Interviewer: The target is a YecA family protein from an Oceanospirillaceae bacterium.

Target sequence: MSDMPETVSYCFDDFADMFVEMGAFGTPAELHGLMCGQLAAGVRFDAAAWLAMVVAHLDVQEVEDDDDKTELVGLYELALSQLSDGGFTFTLLLPDDDTEIAARAESLGSWCSGFLGGFGLAYDRKKQKLNEEITETMDDLSQIAMVSLDDDDNAEAEQSLMELTEYVRMAALMVFSEFNQAAVDQQPPAVH

Starting binder: SLDRFSGPSLPERLRRLYASYPRRLVRDYLLAVAANGGDTDAIRADVERLMREMDERERYVLGQ

Predicted structure:
Amino acid sequence: MSDMPETVSYCFDDFADMFVEMGAFGTPAELHGLMCGQLAAGVRFDAAAWLAMVVAHLDVQEVEDDDDKTELVGLYELALSQLSDGGFTFTLLLPDDDTEIAARAESLGSWCSGFLGGFGLAYDRKKQKLNEEITETMDDLSQIAMVSLDDDDNAEAEQSLMELTEYVRMAALMVFSEFNQAAVDQQPPAVH
Amino acid sequence: SLDRFSGPSLPERLRRLYASYPRRLVRDYLLAVAANGGDTDAIRADVERLMREMDERERYVLGQ
Repeated sequence: MSDMPETVSYCFDDFADMFVEMGAFGTPAELHGLMCGQLAAGVRFDAAAWLAMVVAHLDVQEVEDDDDKTELVGLYELALSQLSDGGFTFTLLLPDDDTEIAARAESLGSWCSGFLGGFGLAYDRKKQKLNEEITETMDDLSQIAMVSLDDDDNAEAEQSLMELTEYVRMAALMVFSEFNQAAVDQQPPAVH
Repeated sequence: SLDRFSGPSLPERLRRLYASYPRRLVRDYLLAVAANGGDTDAIRADVERLMREMDERERYVLGQ
């Protein structure tokens, strides 16, 4: 298990710089969303399998730098821990609040696109159907994925983006809890 | 526009998730205890902590 403290988080800009150096296509928000969507559908990866998924998604040959491998595996382990631990510490990998509102909104949309794609890749409809609550939530995420804002921000736009971001965060937690129940078969979800 | 949802407003959708998500966690804990005989005091403490944290987050985000 990871020894990382609850308050540890990864910086969007560090991953953005990593992606540029690798010549990768895609954004950190999209990758984080993709990962969380697959986790929410109940899929788990070991480190090698996760790095292979990252390579395929970013359309690169390999992750050559060992520090980059460590950071990408750490991101996976942190996300799984955050989702499994009742979700209070779970945060989306998005640009910080100093970034222009239009760029933050675009990243939130990319996160939603990633999440929907990752869930779709991993979801096994033969094992569990989507109920109405989950279906409505997924439809909401698909609408948020298409959101764009002008740079003419104001207090109302900032409040709306905060609410949208929180909705996406809670939606991901709700979907994760639905498909990762340790119910009568195994152990409880990782709230403990 | 940020208000592209038909039906309930975004704050109302958020309030629904803040209510329903903790109930899912409680259900999952109770099912796990029934199946495995877990430590009910530790589970209750975790649930109470998460409920407080969700209430605090809701007040922060929705301004209540």

Every structure and binding outcome here comes from computation, with nothing measured.

The first round makes two binder swaps, Leu10Lys and Leu50Glu. Leu10 lies against the target's Glu163, Leu164 and Tyr167, and Leu50 against its Phe88. Is predicted binding weaker or stronger?

Designer: Far weaker, with no reliable bound structure. Both swaps put charges on largely nonpolar patches, which is probably costly. The starting design remains the template, our best so far.

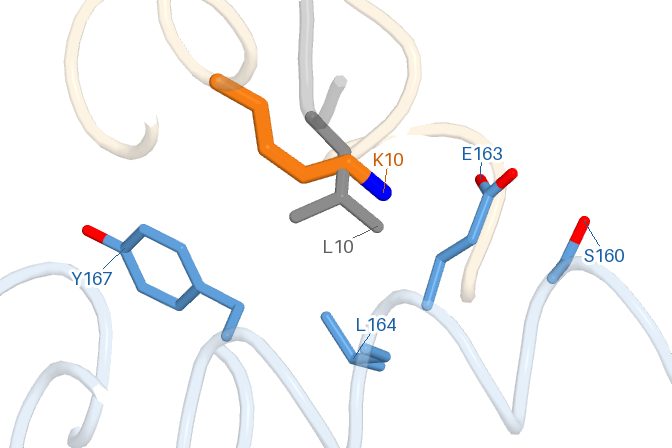
Leu10Lys beside target Glu163, Leu164 and Tyr167, with the old side chain gray, the new one orange and target residues blue. Dashes in these pictures mark polar contacts in a single prediction; a bond that most other predictions lack is treated as absent in the text.

Interviewer: Next come Arg24Tyr and Leu30Glu. Arg24, in the first helix, forms salt bridges with the target's Glu133 and Glu178 and touches Met174. Leu30 has no steady contact. Does the modelled binder attach better?

Designer: Yes, and both swaps enter the template. Tyr24 hydrogen-bonds to the target's Glu133 and rests against Met174, Ser177 and Glu178, while Glu30 makes no steady contact. The ring's broad surface may outweigh the lost salt bridges, though neither swap is tested alone.

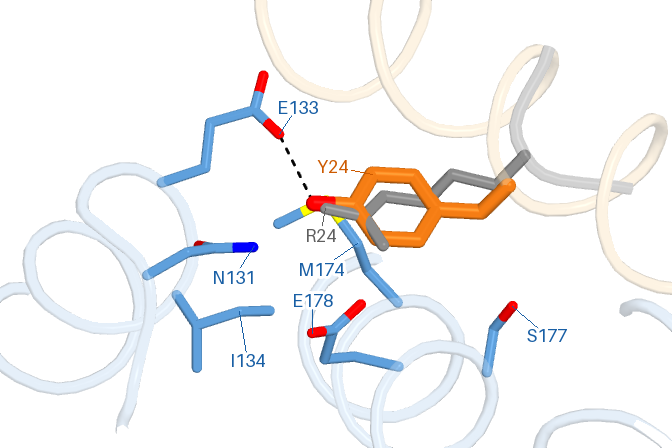
Arg24Tyr among target Glu133, Met174, Ser177 and Glu178.

Interviewer: Tell me whether Pro22Ile with Met54Asn leaves predicted binding better or worse. Pro22 has no steady contact, and Met54, in the second helix, meets the target's Phe88 and Met170.

Designer: Neither; it looks about equal, so the template stays. Ile22 also lacks a partner, and Asn54 only grazes the target's Met170. The methionine's contacts seem dispensable.

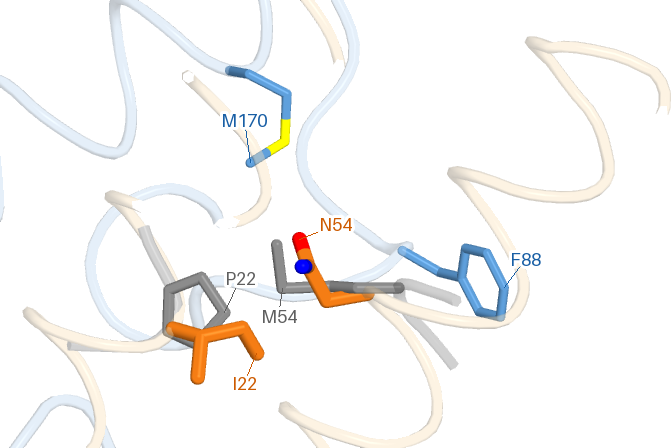
Met54Asn and Pro22Ile, shown with target Phe88 and Met170.

Interviewer: Now Pro11Leu and Arg57Lys. Pro11 brushes the target's Glu163. Arg57 forms a salt bridge with its Glu166 and lies close to its similarly charged Arg169. Weaker or stronger in the prediction?

Designer: Far weaker, and the binder cannot be placed reliably. Lysine keeps the charge but lacks arginine's flat, multiply hydrogen-bonding tip. That may matter, as may losing the proline's rigidity.

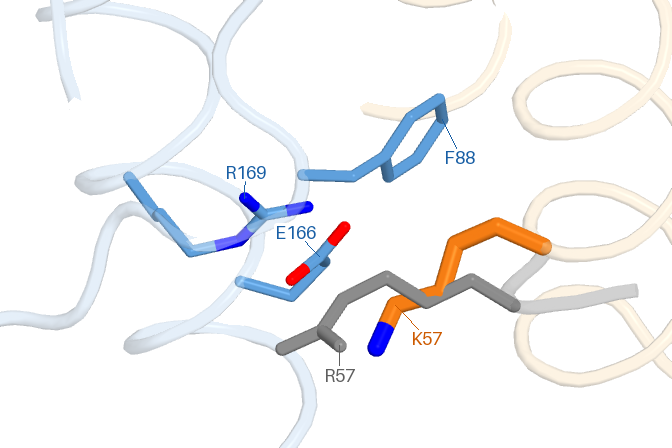
Arg57Lys near target Phe88, Glu166 and Arg169.

Interviewer: Take Leu2Tyr and Tyr21Leu. Leu2, in the opening loop, nestles among the target's Leu149, Ala157, Ser160 and Leu161. Tyr21 hydrogen-bonds to the target's Gly86 backbone and covers Met170, Leu173 and Met174. Is attachment expected to improve?

Designer: No, it is much poorer. Tyr2 shifts to the target's Val147 and Leu164, with a backbone hydrogen bond to Ser160. Leu21 keeps the three hydrophobic partners but loses Gly86. Either change could be responsible.

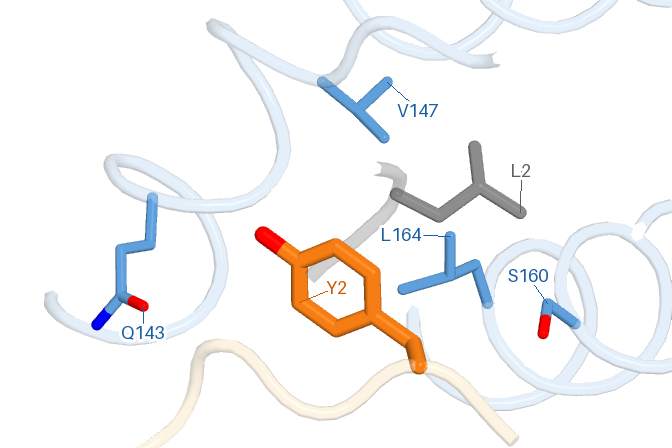
Leu2Tyr near target Val147, Ser160 and Leu164, with the old binder overlaid on the new pose.

Interviewer: Tyr21Phe and Arg57Val alter the residues that bond to the target's Gly86 and Glu166, respectively. Is computed binding better or worse than the template's?

Designer: Far worse. Phe21 still covers the target's Met170, Leu173 and Met174, but has no hydroxyl for Gly86. Short Val57 hardly reaches Glu166 and cannot form a salt bridge. Losing both polar anchors plausibly explains the drop.

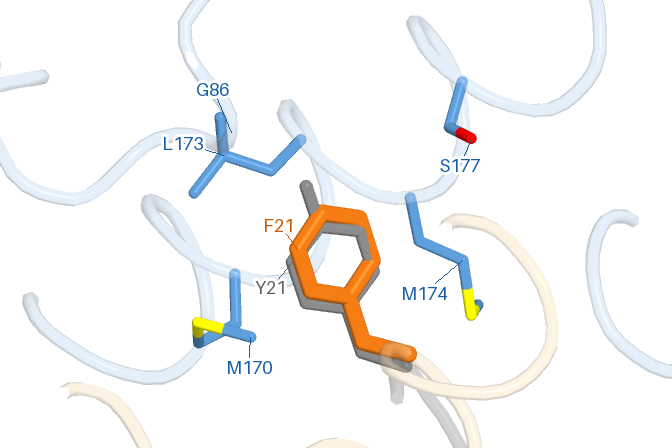
Tyr21Phe beside target Gly86, Met170, Leu173 and Met174.

Interviewer: Then Arg13His and Glu53Leu. Arg13 forms a salt bridge with the target's Asp140 and leans on Tyr167. Glu53 touches the target's Phe88. Does the model bind more weakly or more strongly?

Designer: Much more weakly. Leu53 keeps the target's Phe88 and His13 keeps Tyr167, but the bridge disappears. Histidine, shorter and mostly uncharged, is the likelier cause.

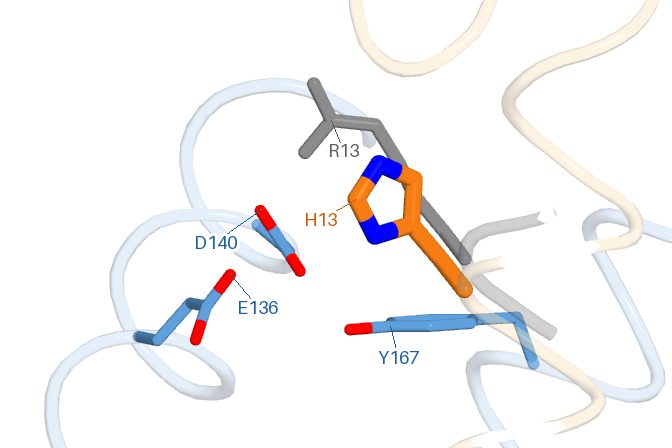
Arg13His near target Asp140 and Tyr167.

Interviewer: What about Tyr21Met with Ala32Ser? Tyr21 links the target's Gly86 with the patch around Met170, while Ala32 has no steady partner. Does predicted attachment improve?

Designer: No, it falls sharply, and no dependable complex emerges. Methionine, like leucine and phenylalanine, cannot donate tyrosine's hydrogen bond. All three losses fit a need for that hydroxyl, although each comes with a second swap.

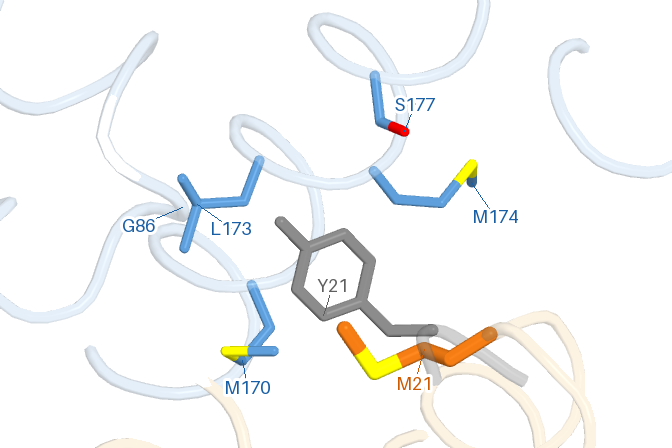
Tyr21Met with target Gly86, Met170, Leu173 and Met174.

Interviewer: Met54Asn returns, now with Val26Thr. Met54 touches the target's Phe88 and Met170, and Val26 has no steady contact. Better or worse, as modelled?

Designer: Better, and both join the template. Thr26 has no steady contact and Asn54 just skims the target's Met170. Elsewhere, binder Arg49 gains a salt bridge with the target's Asp85, though binder Asp46 also nears that negative charge. Since the earlier pairing with Met54Asn makes little difference, the gain may depend on Thr26, but its contacts don't explain how.

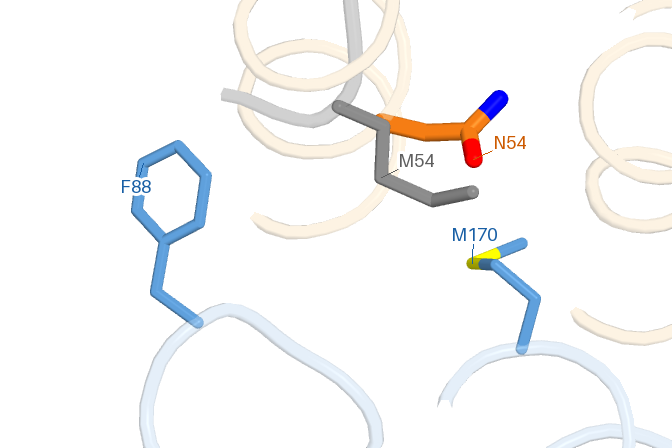
Met54Asn beside target Phe88 and Met170.

Interviewer: Next, Leu31Arg and Arg57Trp. Leu31 touches the target's Gln181. Arg57 bridges to its Glu166 and contacts Phe88 and Arg169. Is expected binding weaker or stronger?

Designer: Far weaker, with no trustworthy placement. Tryptophan is bulky and cannot make the salt bridge. With lysine and valine also appearing in large losses, I infer that arginine's shape and charge both matter, though Arg31 could contribute.

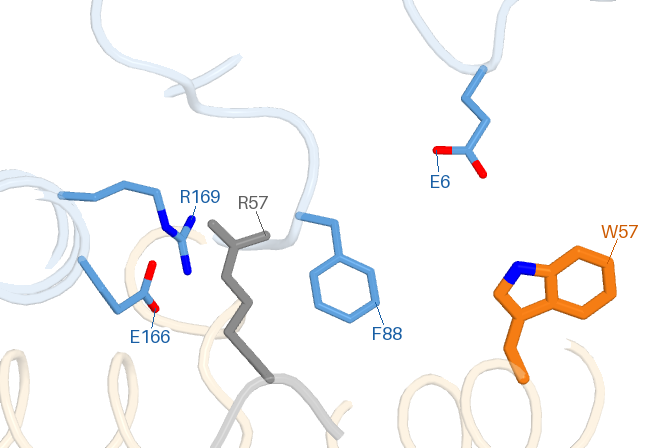
Arg57Trp near target Phe88, Glu166 and Arg169, with the variant overlaid on the earlier design's pose.

Interviewer: Consider Val47Phe and Leu62Phe. Val47 has no steady contact, and Leu62 only brushes the target's Glu163. Does the binder attach better in the prediction?

Designer: Yes, so both carry forward. Phe47 has no steady contact either, Phe62 still just brushes Glu163, and binder Val61 gains the target's Met162. The rings might brace the binder's fold, but the contacts explain little.

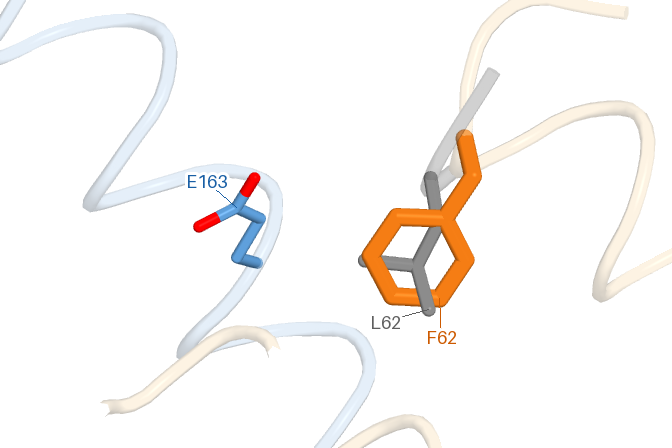
Leu62Phe beside target Glu163.

Interviewer: Now Leu17Lys and Glu53Lys. Leu17 sits among the target's Tyr167, Met170, Ala171 and Met174. Glu53 touches the target's Phe88, hydrogen-bonds to its backbone and lies near the like-charged Asp85. Is predicted binding better or worse?

Designer: Worse. Lys17 finds a hydrogen bond to the target's Thr137 but loses Met170 and Ala171. Lys53 still touches Phe88, without the backbone bond. Removing the repulsion apparently cannot make up for these losses.

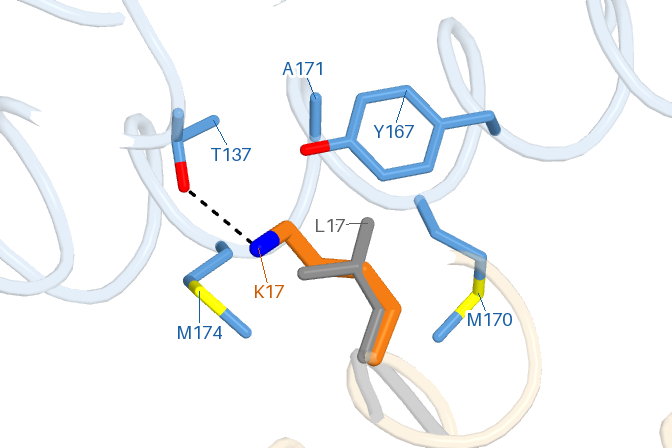
Leu17Lys among target Thr137, Tyr167, Met170, Ala171 and Met174.

Interviewer: Tyr24Arg and Asn54Met restore two starting residues. Tyr24 hydrogen-bonds to the target's Glu133 and contacts Ile134, Met174, Ser177 and Glu178. Asn54 grazes its Met170. Weaker or stronger by computation?

Designer: Far weaker. Arg24 regains both salt bridges but loses the target's Ile134 and Ser177, and binder Arg23 loses its bridge to Glu133. Met54 touches the target's Phe88. This fits the second round's suggestion that a ring suits position 24, without isolating it.

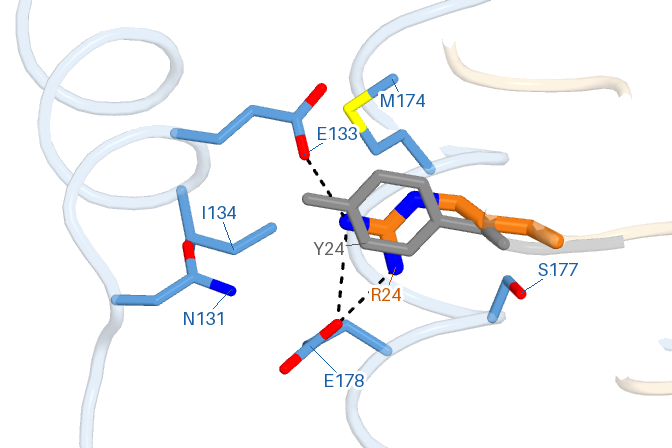
Tyr24Arg among target Glu133, Ile134, Met174, Ser177 and Glu178.

Interviewer: Take Arg13Tyr with Tyr18Arg. Arg13 bridges to the target's Asp140, while Tyr18 hydrogen-bonds to its Glu166 and covers Met170. Is modelled attachment any better?

Designer: No, much worse. Tyr13 touches the target's Asp140 and Tyr167 but, like histidine, makes no salt bridge. Arg18 loses Glu166 and scarcely meets Met170. Both probably contribute, and an opposite charge nearby evidently guarantees no pairing.

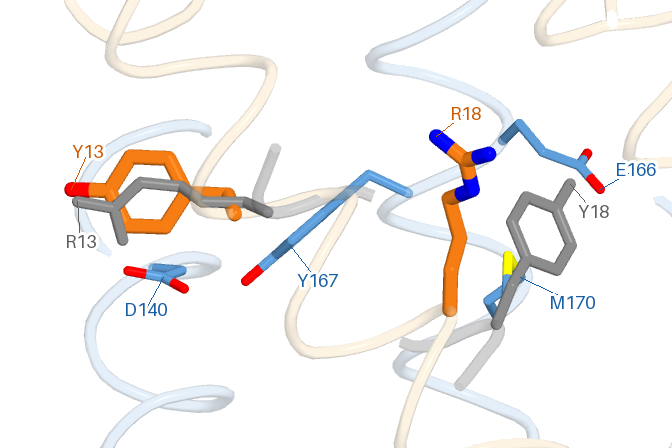
Arg13Tyr and Tyr18Arg with target Asp140, Glu166, Tyr167 and Met170.

Interviewer: Tell me how Leu10Phe and Glu56Arg affect predicted binding. Leu10 rests against the target's Ser160, Glu163 and Leu164, and Glu56 brushes its Phe88.

Designer: It is worse. Phe10 keeps the target's Leu164 but turns toward Asp140, Ile144 and Tyr167, while Arg56 has no steady contact. Binder Leu2 and Phe5 each lose partners, so the larger ring may crowd the opening loop.

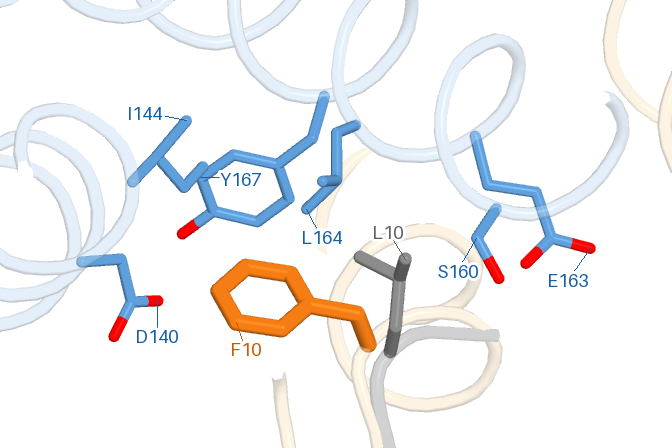
Leu10Phe among target Asp140, Ile144, Ser160, Glu163, Leu164 and Tyr167.

Interviewer: Which design comes out best, and what does this target want?

Designer: The template carrying Arg24Tyr, Val26Thr, Leu30Glu, Val47Phe, Met54Asn and Leu62Phe has a confident modelled interface and is predicted to bind far better than the start.

Its sequence is: SLDRFSGPSLPERLRRLYASYPRYLTRDYELAVAANGGDTDAIRADFERLMRENDERERYVFGQ

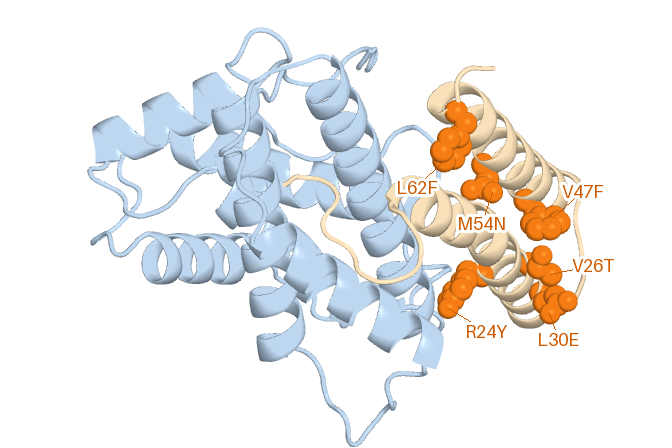
The final complex, with the target pale blue, the binder pale orange and side chains that differ from the start as orange spheres.

The predictions favor a hydrophobic core, with binder Leu10, Leu14 and Leu17 along the target helix running through Leu164, Tyr167, Met170 and Met174, and binder Leu2 and Phe5 extending it. Around this they favor binder tyrosines that both cover surface and hydrogen-bond: Tyr18 to the target's Glu166, Tyr21 to its Gly86 backbone and Tyr24 to its Glu133. They also favor binder Arg13 and Arg57, paired with the target's Asp140 and Glu166.

They disfavor lysine at binder positions 10 and 17, larger rings at 2 and 10, losing the hydroxyl at 21, and replacing either anchoring arginine, even with lysine at 57. Because the swaps come in pairs, each single-position preference remains an inference.